User: The target is a stage 0 sporulation protein A homolog from Anaerostipes. What is its binding site like for this 91-residue minibinder?

Target sequence: MYTIMVIDDDESIGNMEQEVLESKGYLVQRAFSGTEALLLLQQKRPVLILLDLMLPGMSGEKLLPQIRGIPIIVVSAKTDADSKVNLLLGGAVDYLTKPFDTKELLARINIRLRESMRTTEFSIYNYGELNIDETSRKVSLEEKTVILTRTEFAIFKLLVQNPGQVIAKSVLLDRISLDTPDCTENSLKTHISHLRGKLREISGKEYVESAGYKIVD

Starting binder: SRVAQRVTRIVQYLPGVPISDEDKKIYTRGLLPSGIIDKNVTFTKEQMKKIYKAFKKLYKKYEKSDDEFQQYIAYDLKEILKELKKEIKNA

Modelled complex:
């Protein structure tokens, strides 16, 4: 199941968005402030964010440039063209004006999810003590290095993007299918076994739990 | 109550709130599996005083920071401390 984060202080708008998204099979994570959103994003990364600009404390405009690697649809009462352009240039992938049609909301989400899943963001980053180079699919701990296959890295990236979250086998297959369309349930098991072994080789510990597909620290 | 919902949310997302694991269960009891907070969740006066002290301790840490993000955490804590103080007086 894919998780969408709804960042909105308005309880009734957020509840309506949650009900619509859940009716289509999404999991919904709610945040009622910019600080709540950023702290939750340190723990779990949704596949898409719906962001209201009018937040207590840290405004949505302030929050927007701090979120990287996740498509953000701004949902706002503002209607002027300059505001929409500035938000899109600031990193939002779409803009939806309140009040909105729920069919339009769902259509924009589907489009931006499809686009996001086609694009790989190449960067060097960390997960705990692991250094990750997406360009080379290299994972390092201190001086020890392993290179992951395309399939192993797709699995690893999904797990790292959702730390501490158990991800169902069917979700893994769906989420990596763009990169590995021939991956089957049996081959997934083999790829996870190889991924687990490679991470153990450089670290001496089990990052990938056998009882559920999740990454731990 | 709205104050109880906000307390529940802050205890859930904010690391380092200085309370025991048993107390954390108390202050997050309104959290439903869906991630929504039960509108009817309430706390006793004693529970409100206890979480007030914990939040104030954490607020003092963040209010002195020169880090912008930690200043926003301090803002959230300051607001809930104001609301808790009012609720404690009225309870």
């Amino acid at each position: 199941m894919y998780t969408i984060m709804v960042i909105d202080d308005d309880e009734s708008i957020g509840n309506m968005e949650q009900e619509v998204l859940e009716s289509k099979g999404y999991l919904v994570q709610r945040a009622f402030s910019g600080t709540e959103a950023l702290l939750l994003l340190q723990q779990k990364r949704p596949v898409l964010i719906l962001l209201d600009l009018m937040l207590p404390g840290m405004s949505g405009e302030k929050l927007l440039p701090q979120i990287r690697g996740i498509p953000i649809i701004v949902v706002s009462a503002k209607t002027d063209a300059d505001s929409k352009v500035n938000l899109l240039l600031g990193g939002a992938v779409d803009y939806l004006t309140k009040p909105f049609d729920t069919k339009e909301l769902l259509a924009r989400i589907n489009i931006r999810l499809r686009e996001s899943m086609r694009t790989t963001e190449f960067s060097i980053y960390n997960y705990g003590e692991l250094n990750i180079d997406e360009t080379s699919r290299k994972v390092s701990l201190e001086e020890k290095t392993v290179i992951l296959t395309r399939t192993e890295f797709a699995i690893f990236k999904l797990l790292v993007q959702n730390p501490g979250q158990v991800i169902a086998k069917s979700v893994l297959l769906d989420r990596i299918s763009l990169d590995t369309p021939d991956c089957t349930e049996n081959s997934l098991k083999t790829h996870i076994s190889h991924l687990r072994g490679k991470l153990r080789e450089i670290s001496g510990k089990e990052y990938v739990e056998s009882a559920g597909y999740k990454i731990v620290d | 109550s709205r104050v109880a919902q906000r307390v529940t949310r802050i205890v859930q997302y904010l690391p380092g709130v200085p309370i025991s694991d048993e107390d954390k269960k108390i202050y997050t009891r309104g959290l439903l599996p869906s991630g929504i907070i039960d509108k009817n969740v309430t706390f006793t006066k004693e529970q409100m005083k206890k979480i007030y002290k914990a939040f104030k301790k954490l607020y003092k840490k963040y209010e002195k920071s020169d880090d912008e993000f930690q200043q926003y955490i301090a803002y959230d804590l300051k607001e809930i401390l104001k609301e808790l103080k009012k609720e404690i007086k009225n309870a």

Model: The site includes a target helix bearing Thr35, Glu36, Leu39 and Leu40, loops carrying Phe32, Ser33, Gly57 and Met58, and a neighboring strand, with charged residues around them. Every structure and binding outcome here is a computed prediction, not a measurement.

User: What happens with lysine in place of the binder's Glu46 and phenylalanine in place of Tyr62?

Model: Both sit in helix 3 and have no lasting contact with the target. The mutant ranks better and becomes the parent sequence, the best design so far, on which substitutions are made. Neither new residue engages the target, but the binder shifts, and its Arg2 gains a salt bridge and hydrogen bond to target Asp9, plus contact with Phe32. The benefit seems indirect and cannot be assigned to either substitution.

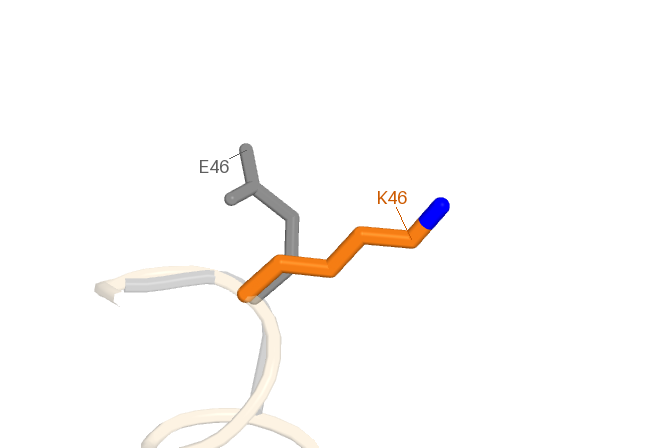
Lysine (orange) in place of Glu46 (gray), with the old binder overlaid on the new pose and no target residue (blue in close-ups) near enough to draw. The close-ups each come from a single predicted structure, whose polar contacts are dashed; only those that persist from model to model count as bonds in the text.

User: And asparagine in place of Asp76?

Model: Asp76, in helix 4, hydrogen-bonds to target Ser33 and lies near the like charge of target Glu36. This ranks far worse, and the binder can no longer be placed reliably. Removing a repulsion might seem helpful, but the charged carboxylate is probably the better hydrogen-bond acceptor for the serine.

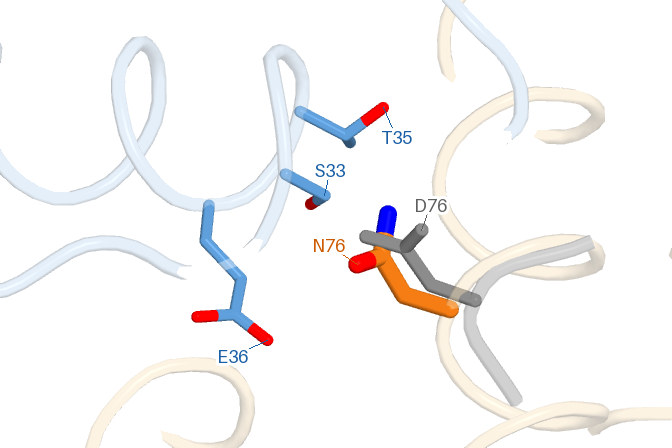
Asparagine in place of Asp76, overlaid on the earlier pose, with target Ser33, Thr35 and Glu36.

User: What about tyrosine in place of Arg2?

Model: From helix 1, Arg2 pairs with target Asp9, hydrogen-bonds to its backbone and rests against Glu11 and Phe32. The mutant ranks worse. Tyrosine keeps only the Phe32 contact, suggesting that a neutral ring cannot replace a positive charge at this acidic patch.

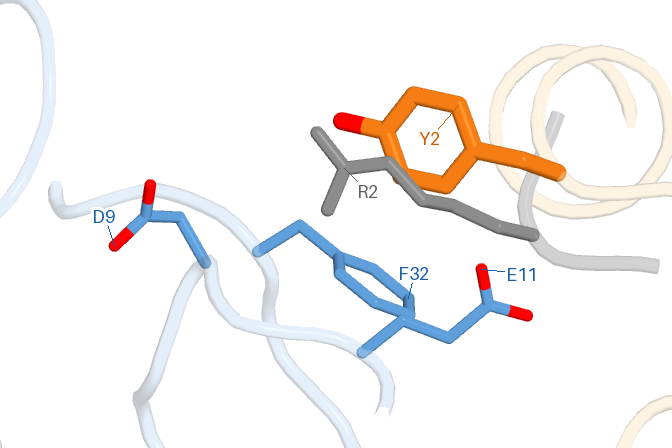
Tyrosine in place of Arg2, with target Asp9, Glu11 and Phe32.

User: How does glutamate in place of Lys39 fare?

Model: This loop lysine forms a salt bridge with target Glu22. Reversing its charge ranks worse. Glutamate finds no steady partner, the binder moves, and Arg2 loses target Asp9 and Phe32. Giving up an attraction to the acidic target residue may unsettle the wider interface.

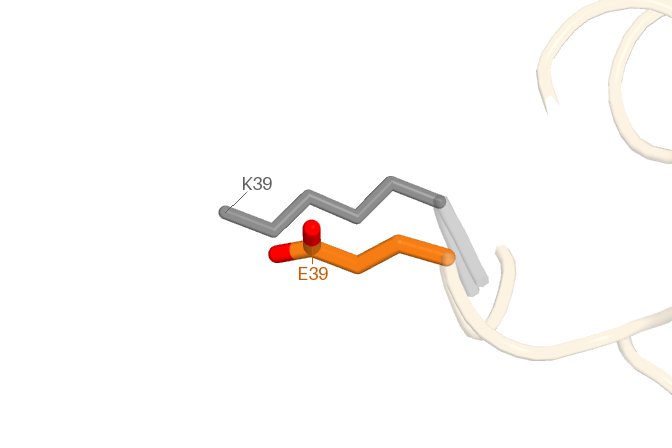
Glutamate in place of Lys39, with the old binder overlaid on the new pose.

User: And leucine in place of Arg6?

Model: Arg6, in helix 1, lies against target Phe32 and forms a salt bridge with Glu36. Leucine ranks worse. It makes no lasting contact, and as the binder shifts, Arg2 lets go of target Asp9. Arginine's reach and charge likely help hold this helix in position.

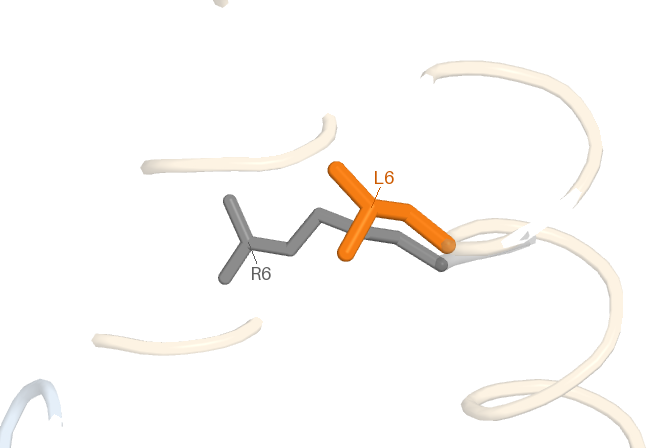
Leucine in place of Arg6, with the old binder overlaid on the new pose.

User: What about lysine in place of Arg2 with valine in place of Asp76?

Model: In the parent sequence, these positions bond to target Asp9 and Ser33, respectively. The pair ranks far worse, with no dependable placement. Lysine keeps the charge but lacks arginine's hydrogen-bonding geometry, while valine's side chain cannot hydrogen-bond at all. The asparagine result suggests that losing Asp76 could suffice, leaving lysine's effect unknown.

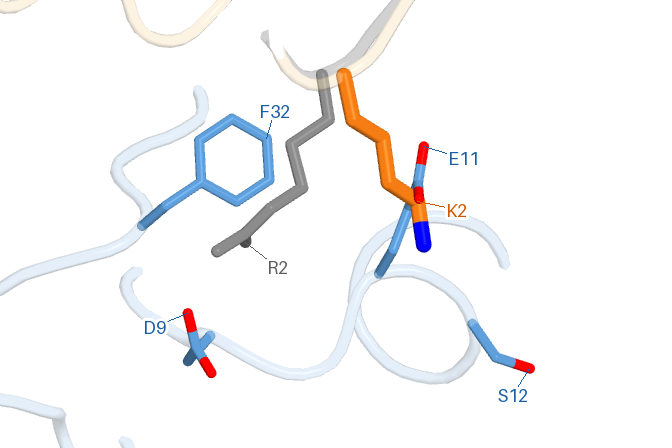
Lysine in place of Arg2, overlaid on the earlier pose, with target Asp9, Glu11, Ser12 and Phe32.

User: What does valine in place of Tyr72 do?

Model: Tyr72, in helix 4, rests on target Gly57, Met58 and Lys62. The mutant ranks far worse, and its position on the target is uncertain. Short, branched valine probably cannot cover the surface that the broad ring spans.

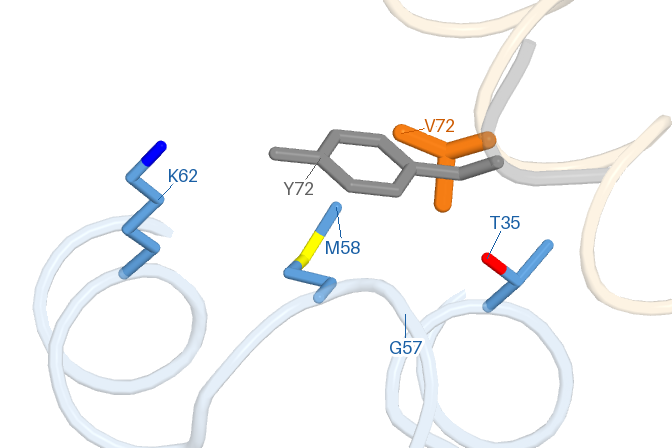
Valine in place of Tyr72, with target Thr35, Gly57, Met58 and Lys62.

User: And arginine in place of Lys39 with histidine in place of Ile73?

Model: Lys39 pairs with target Glu22, and Ile73, in helix 4, touches target Thr35. Together the substitutions rank far worse, and no trustworthy arrangement emerges. Since arginine preserves the charge, polar histidine at a packing position is a plausible cause, but neither change is isolated.

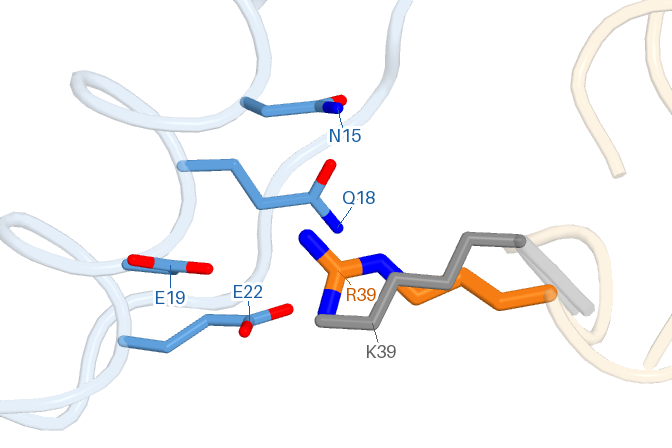
Arginine in place of Lys39, with target Asn15, Gln18, Glu19 and Glu22.

User: How about histidine in place of Arg2 with tryptophan in place of Ile36?

Model: Arg2 holds target Asp9, while the binder's loop residue Ile36 sits against target Val28 and Gln29. This mutant ranks far worse, leaving the docking unresolved. Histidine is shorter than arginine and mostly neutral, and tryptophan may crowd the target strand. Either could be responsible.

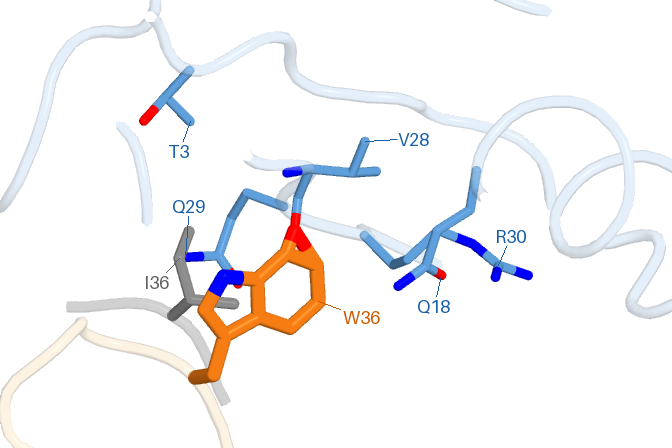
Tryptophan in place of Ile36, with target Gln18, Val28, Gln29 and Arg30.

User: What happens with aspartate in place of Ser34?

Model: Ser34, in a loop, makes a backbone hydrogen bond to target Lys44. Aspartate ranks better and joins the parent sequence. It touches target Leu27 and forms a salt bridge with Lys44, so both added packing and complementary charge may contribute.

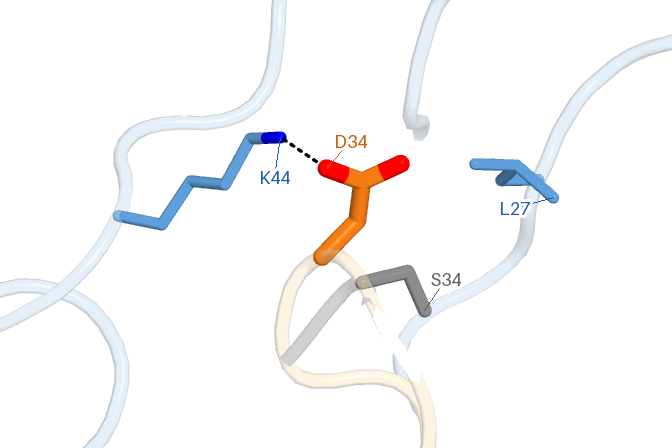
Aspartate in place of Ser34, with target Leu27 and Lys44.

User: And valine in place of Arg2 with asparagine in place of Arg6?

Model: These arginines pair with target Asp9 and Glu36, respectively, and both touch Phe32. The result ranks far worse. Neither replacement keeps steady contact, the binder shifts, and its Arg9 loses a hydrogen bond to the backbone of target Arg30. Helix 1 appears to depend on these long, positive side chains.

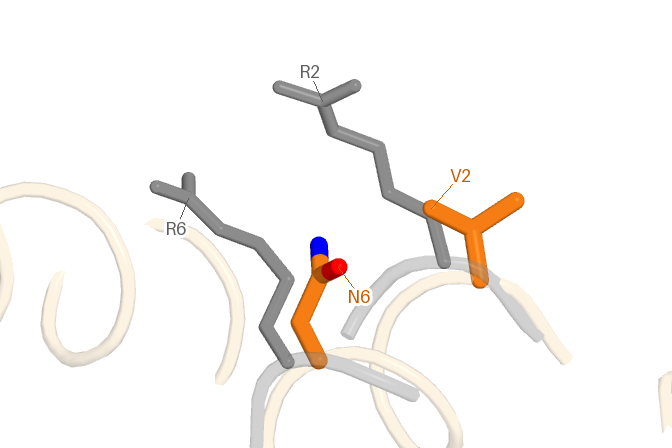
Valine in place of Arg2 and asparagine in place of Arg6, with the old binder overlaid on the new pose.

User: What about glutamate in place of Gln47?

Model: Gln47, in helix 3, has no regular target partner. The mutant ranks about the same and is not kept. Glutamate also stays out of contact, which likely explains the tie. The salt bridge from binder Asp34 to target Lys44 disappears without evident cost.

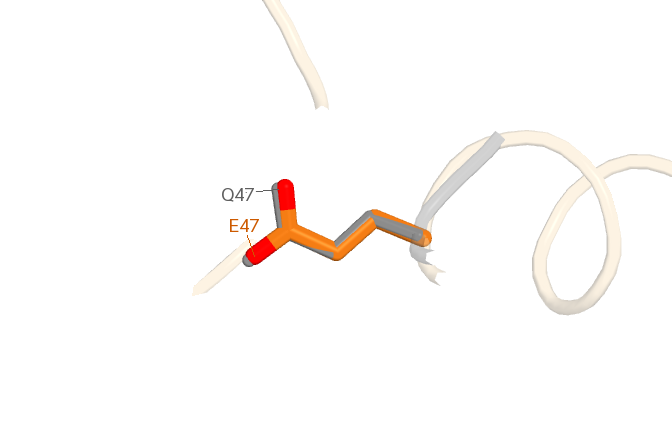
Glutamate in place of Gln47, with no target residue near enough to draw.

User: How does isoleucine in place of Arg9 fare?

Model: Arg9, in helix 1, hydrogen-bonds to the backbone of target Arg30, forms a salt bridge with Glu36 and touches Leu40. Isoleucine ranks better and is carried forward. It gives up those polar bonds but still lies against target Glu36 and Leu40, while binder Asp34 loses its salt bridge. The contacts alone do not explain the gain. Perhaps a compact hydrophobic group suits the leucine, with binder Arg6 already answering the glutamate's charge.

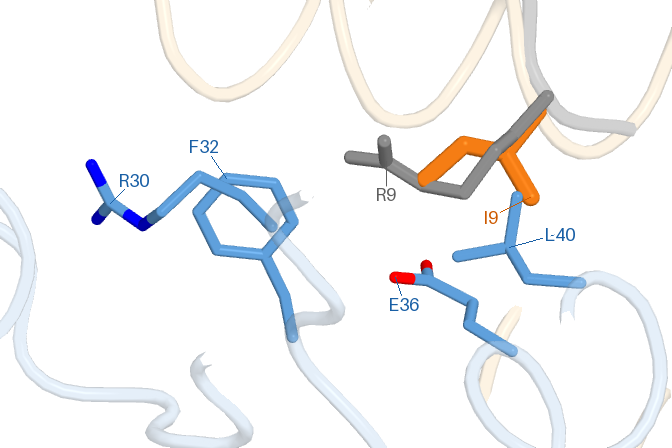
Isoleucine in place of Arg9, with target Arg30, Phe32, Glu36 and Leu40.

User: And methionine in place of Ile73?

Model: Ile73 contacts target Thr35. The ranking is essentially unchanged, so isoleucine stays. Methionine keeps that contact and also reaches target Leu39, suggesting that another flexible or compact hydrophobic group can fit without adding much.

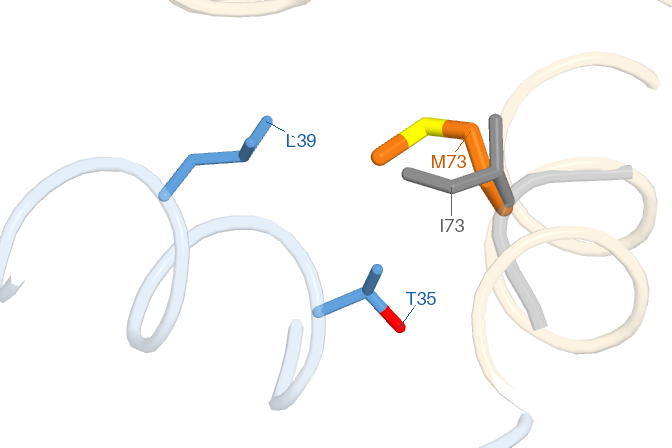
Methionine in place of Ile73, with target Thr35 and Leu39.

User: What about leucine in place of Tyr72 with tyrosine in place of Ile73?

Model: Tyr72 now covers target Thr35, Gly57, Met58 and Lys62, and Ile73 touches Thr35. The combination ranks far worse and is dropped. Leucine loses target Gly57 and Lys62, while the new tyrosine touches Thr35 and Leu39. Binder Glu68 loses its salt bridge to Lys62, and binder Phe69 leaves Thr35 and Leu39. Losing the ring at 72 is a likely cause, as with valine, though the new tyrosine may also displace Phe69.

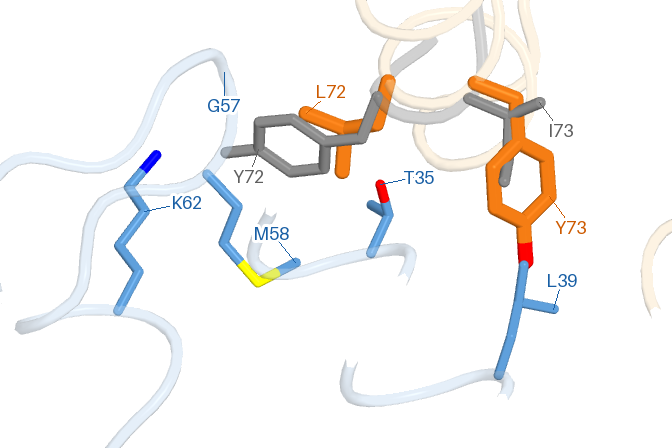
Leucine in place of Tyr72 and tyrosine in place of Ile73, with target Thr35, Leu39, Gly57, Met58 and Lys62.

User: Which design ranks best overall?

Model: The binder carrying Ile9, Asp34, Lys46 and Phe62 ranks far better than the start, and its interface is predicted with confidence.

Its sequence: SRVAQRVTIIVQYLPGVPISDEDKKIYTRGLLPDGIIDKNVTFTKKQMKKIYKAFKKLYKKFEKSDDEFQQYIAYDLKEILKELKKEIKNA

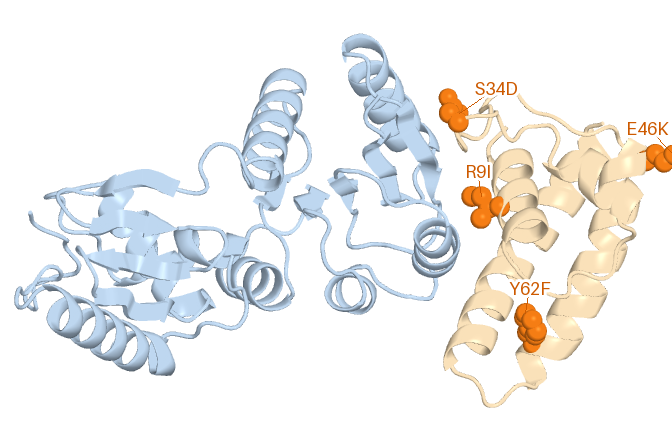
The final complex, with the target pale blue, the binder pale orange and side chains that differ from the start as orange spheres.

User: What does this target want from a binder?

Model: In helix 1, the predictions favor arginines at 2 and 6, meeting target Asp9 and Glu36 around Phe32, and hydrophobic isoleucine at 9 against target Leu40. In the loop, they favor aspartate at 34 near target Leu27 and Lys44, although its salt bridge seems dispensable, and lysine over glutamate at 39.

In helix 4, they favor tyrosine's broad ring at 72 over target Gly57 and Met58, isoleucine or methionine at 73 against target Thr35, and aspartate at 76 for target Ser33. Binder Tyr13, Ile36, Glu68 and Phe69 also line the modelled interface, but none is varied alone.

The predictions argue against removing the charge at 2 or 6, shrinking the side chain at 72, or neutralizing Asp76 merely because a like charge lies nearby.